Researcher: A glutamate sits among the leucines and isoleucines on the strands of this target, the chaperone NapD from Xanthomonadales, and a nanobody covers it.

The target sequence is MSQPGDDELHIASFVIQHRIDAAEGLATAIAASPELELAIPGETRSVVLCESADRYAVMDRIEQLRAVPGVLNVLLVYHHAEPRDALEAEVEARPETNLAGVHP

The starting nanobody is EVQLVESGGGVVQPGGSLRLSCAASGSDFIILAAYWYRQAAGIERELIATIRKSGKTWYVDSVKGRFTISRDNSENTMYLQMNSLRAEDTGLYYCAALAEVGDPIDDYWGQGTLVTVSS

Backbone model:
């Protein structure tokens, strides 16, 4: 059995609602974080991808982005992560948005 | 709406190579990231490779150095080059994409292409 996070990737996407004058500061903050990618920049709405082997990264990056001046909201719109127990298949329920094929 | 169609699966001997393709079609879509999953018989599907819109990649340890995910610049086609194939690589290979289609961000899945590594 490999160590936690060794063969695991956490994938999330955020929609960020922000003021027009926050767009550059947001882009700068995202560029400074190797786990983040500003996938679709926008004037007031930007789409961000988060990929990390660290299970806490998704929540930490949400809190980081919420602190950027002029950010109004950070909406987690997609999240795929390894469950604690691979045999609990319905924990990764998927009627909405689901790339959660990690339930071996 | 985005449709993903995989191709390139087949039967190959251990040590051989295959190249899988995943063609995305639809209107007014932007692919944020693309993924390859595989599923062996009796096992849940596992994520094996990702490629972001920026071109940055990730691989699960079991395929690092043997598999390469890539993306065609002028087409919405993603690839998985599989080298040094082993019997344990046998399975159904699925392409998936996280995409923005007009309003919503959603995931889209192909139907899978079968890879059999057998001597």
């Amino acid at each position: 059995m490999s160590q936690p996070g060794d063969d695991e990737l956490h994938i999330a996407s955020f929609v960020i609602q922000h003021r027009i004058d926050a767009a550059e500061g947001l882009a700068t903050a995202i560029a400074a974080s190797p786990e983040l990618e500003l996938a679709i920049p926008g004037e007031t709405r930007s789409v961000v991808l988060c990929e990390s082997a660290d299970r806490y990264a998704v929540m930490d990056r949400i809190e980081q982005l919420r602190a950027v001046p002029g950010v109004l909201n950070v909406l987690l719109v997609y999240h795929h992560a390894e469950p604690r127990d691979a045999l609990e298949a319905e924990v990764e329920a998927r009627p909405e948005t689901n790339l959660a094929g990690v339930h071996p | 709406e985005v449709q993903l169609v995989e191709s390139g699966g087949g039967v190959v001997q251990p040590g051989g190579s295959l190249r899988l393709s995943c063609a995305a079609s639809g209107s007014d879509f932007i692919i944020l990231a693309a993924y390859w999953y595989r599923q062996a018989a009796g096992i849940e599907r596992e994520l094996i490779a990702t490629i972001r819109k920026s071109g940055k990649t990730w691989y699960v340890d079991s395929v690092k150095g043997r598999f390469t995910i890539s993306r065609d610049n002028s087409e919405n086609t993603m690839y998985l080059q599989m080298n040094s194939l082993r019997a344990e690589d046998t399975g159904l290979y699925y392409c998936a994409a996280l995409a923005e289609v007009g309003d919503p961000i959603d995931d889209y899945w192909g139907q899978g292409t079968l890879v059999t590594v057998s001597s």

How do they meet?

Modeller: All structures and binding effects here are computed, and none is measured. That glutamate is the target's E51, which, like its E37, faces the binder's CDR2. CDR1 lies on the target's I11, I40 and V47, while CDR3 reaches its R45, V77 and Y78. Numbering is sequential along each chain, with no antibody scheme. Each trial is compared with the parent, the best design so far.

Researcher: What does E100→D do in CDR3?

Modeller: E100 rests against the target's I40 and forms a salt bridge with its R45. The mutation is predicted to weaken binding greatly, and no reliable pose emerges. Aspartate keeps the charge but is one carbon shorter, so reach probably matters.

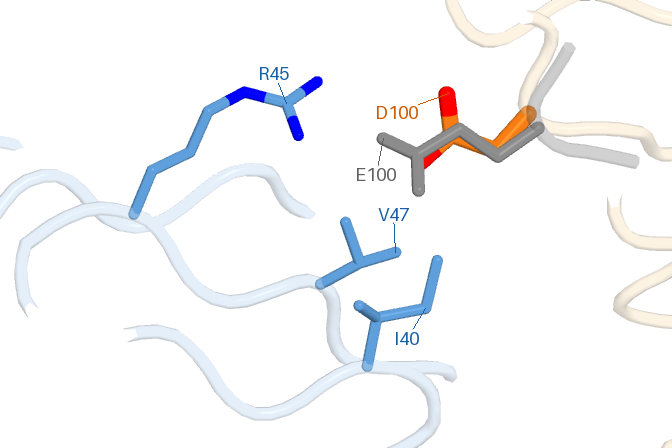
E100→D is shown with the old side chain in gray, the new one in orange and the target's I40, R45 and V47 in blue. Here and below, any dashes link polar atoms that lie close in one sampled model; the text goes by what most predictions agree on, which may be fewer bonds.

Researcher: And R52→K in CDR2?

Modeller: R52 lies against the target's E37, L49 and E51, pairing its charge with E51. Predicted affinity decreases sharply, and the binder's placement becomes uncertain. Positive charge alone seems insufficient.

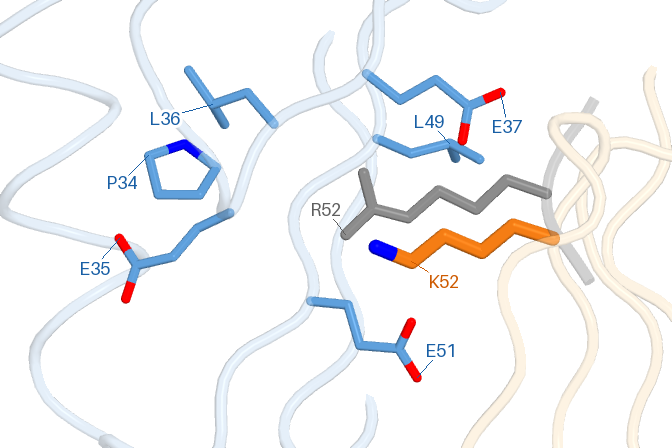
R52→K is shown near the target's E37, L49 and E51.

Researcher: What about Y35→F together with D103→G?

Modeller: Y35 in CDR1 contacts the target's I11, and D103 in CDR3 grazes its R45. The pair is predicted to strengthen binding greatly, giving a new parent. F35 stays on I11, while G103 has no stable contact. The binder shifts, its S54 settling against the target's E37 and its L47 leaving the target's L9. Shedding a hydroxyl may suit the nonpolar I11, or glycine may relax the loop, but neither mutation can be credited alone.

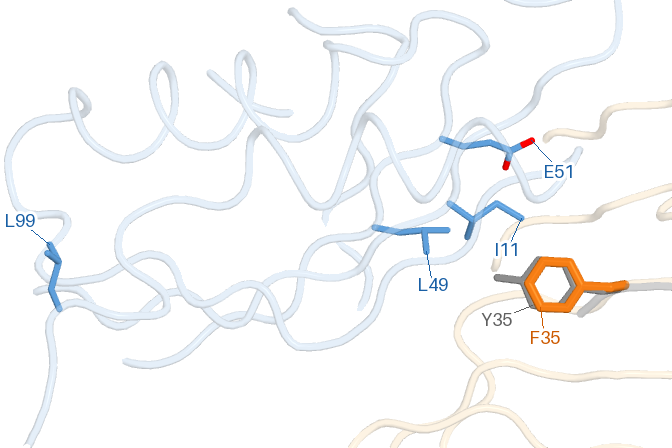
Y35→F is shown beside the target's I11, L49 and E51.

Researcher: How do S54→R and W58→K fare together?

Modeller: In CDR2, S54 hydrogen-bonds to the target's E37 through both backbone and side chain, and W58 covers the target's L9. The combination is computed to be very unfavorable, with no dependable pose. Added positive charge apparently cannot replace those contacts, though either mutation could be responsible.

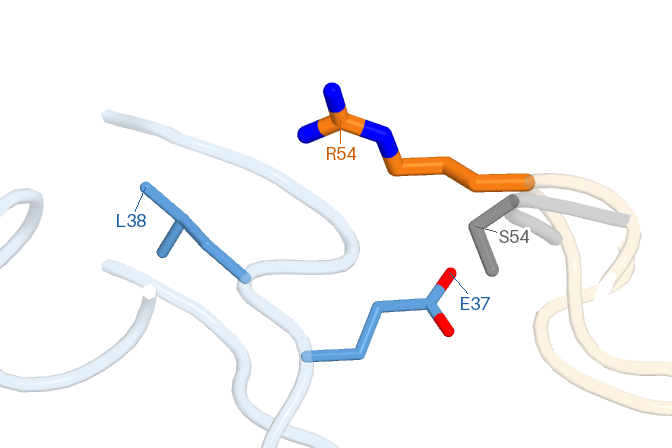
S54→R is overlaid on the parent's pose by the target's E37 and L38.

Researcher: And K56→I, in the same loop?

Modeller: In the parent, K56 only brushes the target's P34. Predicted affinity increases, and the mutation is carried forward. I56 makes no lasting contact. Elsewhere, the binder's L32 moves from the target's I40 to A39, and the binder's Y37 and D61 meet the target's E82 and D6, respectively. The local contacts don't explain the gain.

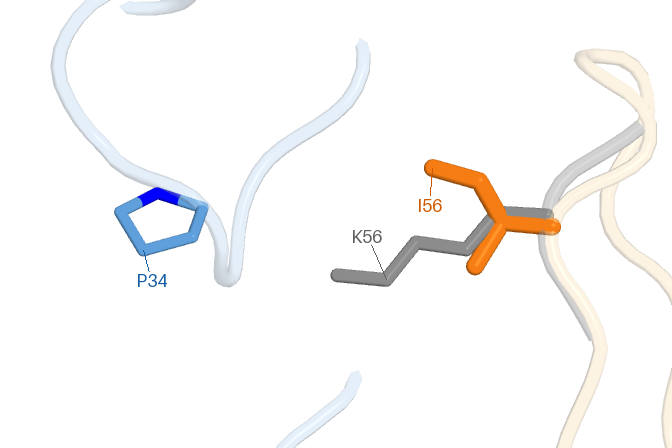
K56→I is shown with the target's P34.

Researcher: What happens with K53→Y?

Modeller: K53, also in CDR2, lightly touches the target's E37 and A39. Tyrosine is predicted to weaken binding substantially, and the complex has no clear arrangement. A rigid ring may fit poorly where a flexible chain is tolerated.

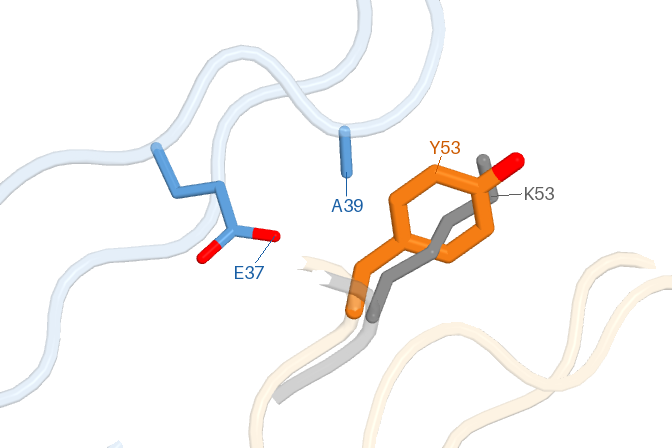
K53→Y is overlaid on the parent's pose near the target's E37 and A39.

Researcher: And R52→Y next door?

Modeller: By now R52 forms salt bridges with the target's E37 and E51, leans on its L49 and hydrogen-bonds to its P34 backbone. Predicted affinity decreases steeply, and no convincing pose remains. A neutral ring cannot pair with those acids, which likely contributes.

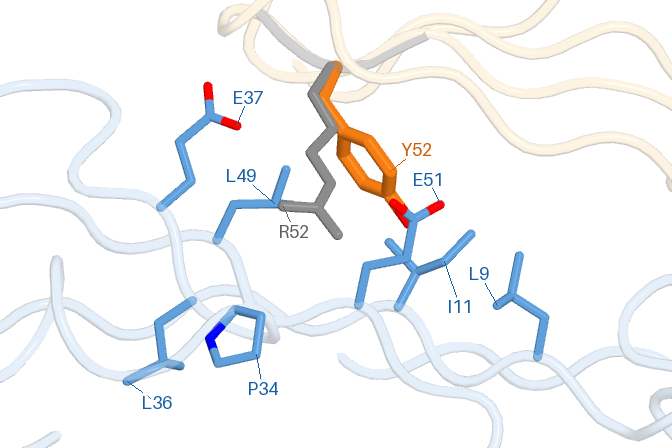
R52→Y is overlaid on the parent's pose among the target's P34, E37, L49 and E51.

Researcher: What does R52→K do in this parent?

Modeller: It replaces the arginine spanning the target's E37 and E51, and is again computed to be very unfavorable. In a shifted pose, K52 touches the target's E37, L49 and E51 and keeps the E51 salt bridge, but loses the E37 bridge and the P34 hydrogen bond. The site seems to need arginine's longer reach and broad charged tip.

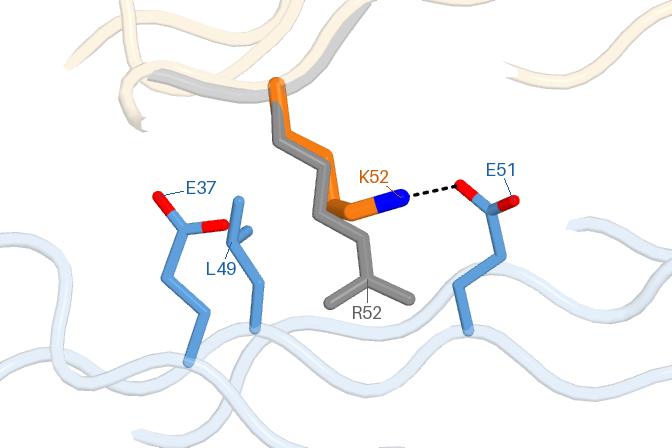
R52→K is shown by the target's E37, L49 and E51, with the parent laid onto the new pose.

Researcher: How about T50→V?

Modeller: T50 in CDR2 hydrogen-bonds to the target's E51. Predicted affinity is essentially unchanged, so the parent stays. The similarly sized valine just skims the target's L9, I11 and E51, suggesting that this hydrogen bond adds little on balance.

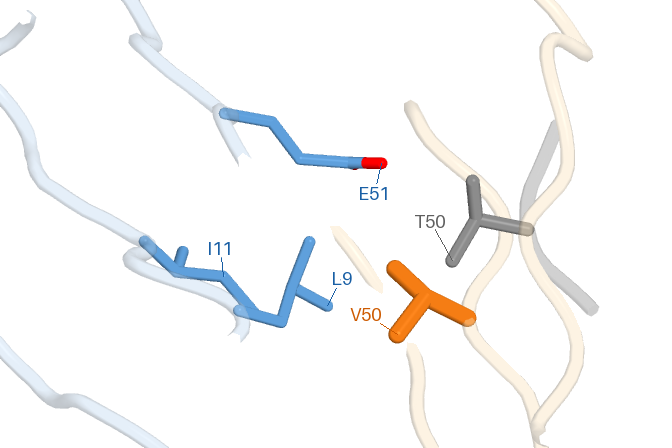
T50→V is shown with the target's L9, I11 and E51.

Researcher: And S54→G?

Modeller: S54 sits against the target's E37, bonding through backbone and hydroxyl. Glycine is predicted to weaken binding markedly. Only the backbone bond survives, so the hydroxyl probably matters here, although glycine may also loosen the loop.

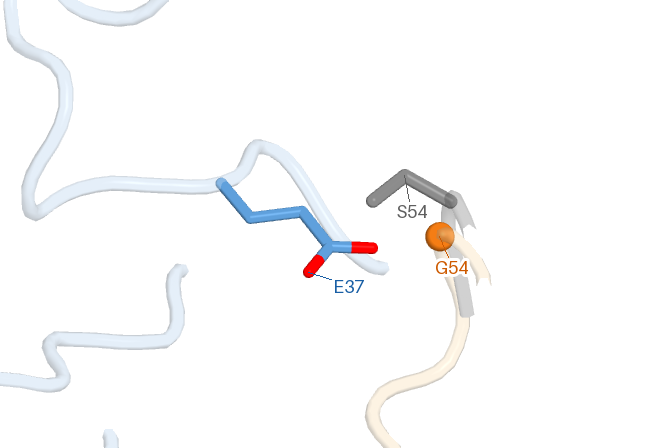
S54→G is shown beside the target's E37.

Researcher: What does W58→Q do?

Modeller: W58 lies over the target's L9. Predicted affinity decreases greatly. Q58 hydrogen-bonds to the target's E51 instead, which seemingly cannot repay the lost hydrophobic packing.

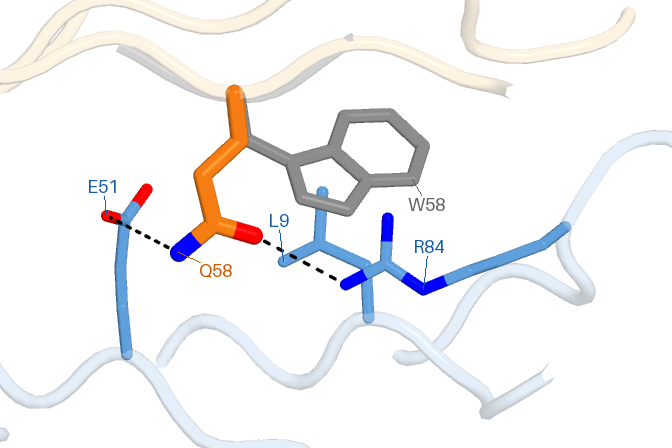
W58→Q is shown near the target's L9, E51 and R84, with the parent laid onto the new pose.

Researcher: And E100→T, back in CDR3?

Modeller: E100 engages the target's I40 and R45. Threonine is computed to be highly unfavorable. It scarcely reaches I40 and makes no salt bridge. Taken with aspartate, this suggests that both length and charge count.

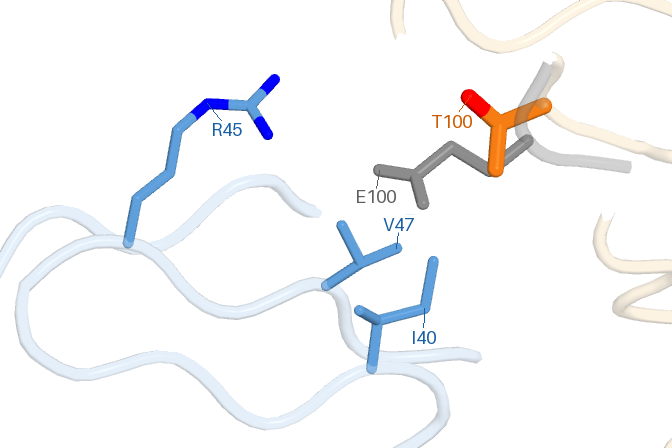
E100→T is shown with the target's I40, R45 and V47.

Researcher: What about W58→L with E100→R?

Modeller: W58 contacts the target's L9, and E100 its I40 and R45. Together the mutations are predicted to weaken binding severely, leaving the pose unresolved. Arginine may repel R45 and leucine may cover too little of L9, but this trial cannot separate them.

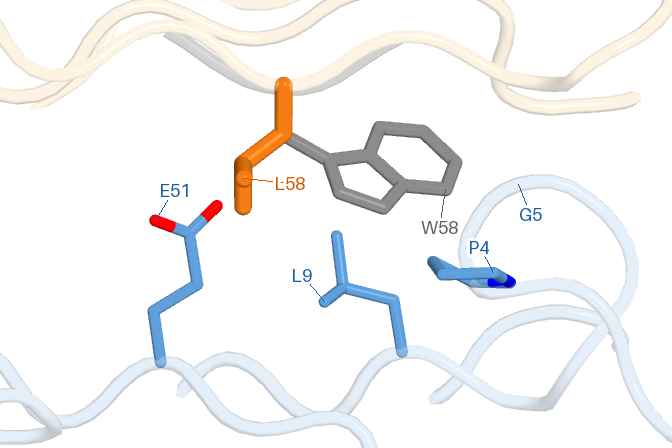
W58→L is overlaid on the parent's pose near the target's L9 and E51.

Researcher: And W58→S alone?

Modeller: This replaces the ring on the target's L9, and predicted affinity decreases by a wide margin. The binder shifts, S58 hydrogen-bonds to the target's E51, and the binder's Y37 and L47 leave the target's E82. As with glutamine, a polar bond appears a poor substitute for a large nonpolar surface.

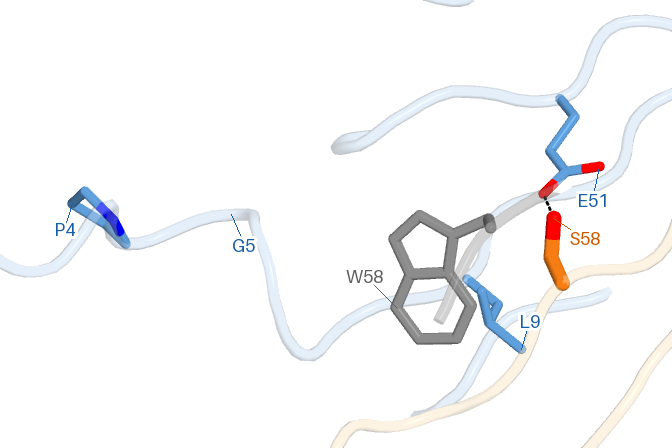
W58→S is shown by the target's L9 and E51.

Researcher: How does L32→N with W58→Y turn out?

Modeller: L32 in CDR1 nestles against the target's A39 and V47, and W58 against its L9. The pair is computed to be strongly unfavorable, without a trustworthy pose. Asparagine may be too polar for that patch, so tyrosine's own effect remains unknown.

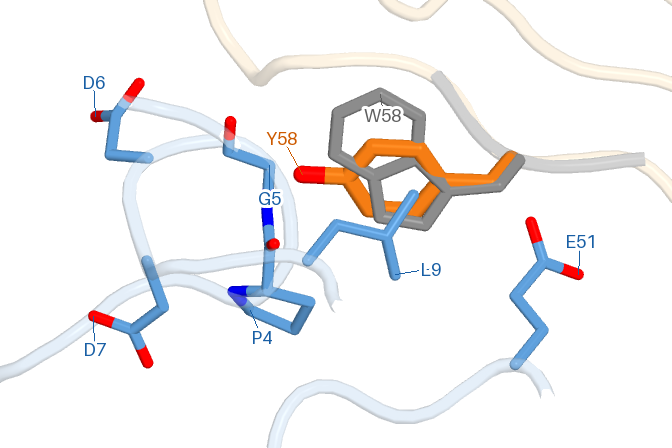
W58→Y is overlaid on the parent's pose near the target's D7, L9 and E51.

Researcher: And A33→L in CDR1?

Modeller: A33 makes only glancing contact with the target's L49. Leucine is predicted to strengthen binding and is kept. It fits against the target's I11, L49 and E51, probably filling space that alanine leaves empty. The pose adjusts, with the binder's K53 bonding to the target's A39 backbone and the binder's D61 moving away from the target's like-charged D6.

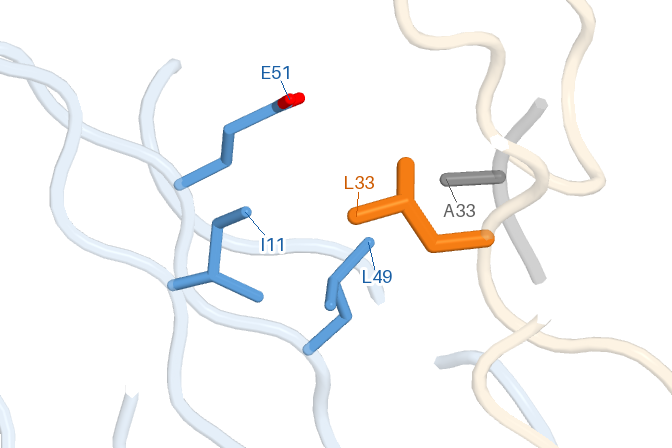
A33→L is shown among the target's I11, L49 and E51.

Researcher: Which design comes out best overall?

Modeller: The one carrying A33→L, Y35→F, K56→I and D103→G. Its predicted affinity is far above the start's, and its interface is modelled with confidence.

Its sequence is EVQLVESGGGVVQPGGSLRLSCAASGSDFIILLAFWYRQAAGIERELIATIRKSGITWYVDSVKGRFTISRDNSENTMYLQMNSLRAEDTGLYYCAALAEVGGPIDDYWGQGTLVTVSS

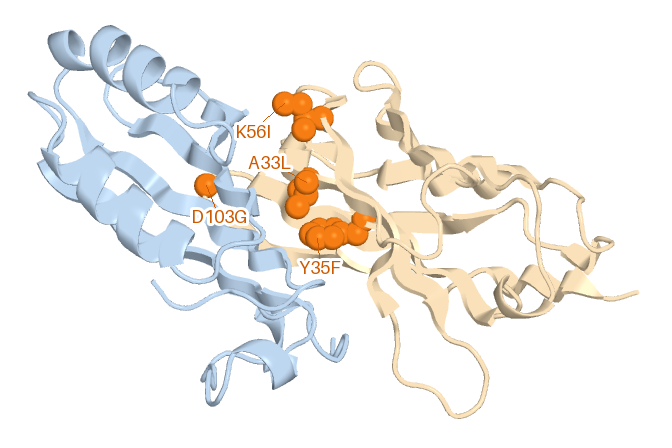
The whole final complex shows the target in pale blue and the binder in pale orange, with side chains that differ from the start as orange spheres.

Researcher: So what does this target want from a binder?

Modeller: The predictions favor arginine at binder position 52 between the target's E37 and E51, serine at 54 bonding to E37, and glutamate at 100 reaching the target's R45. Around these they favor hydrophobic cover: tryptophan at 58 on the target's L9, and leucine at 33 against its I11 and L49. The binder's L32, F35 and G103 are supported only by paired mutations. Isoleucine is preferred to lysine at 56 for unclear reasons, and 50 accepts threonine or valine.

They disfavor lysine or tyrosine at 52, tyrosine at 53, glycine at 54 and shorter side chains at 100, as well as trading the large ring at 58 for a hydrogen bond.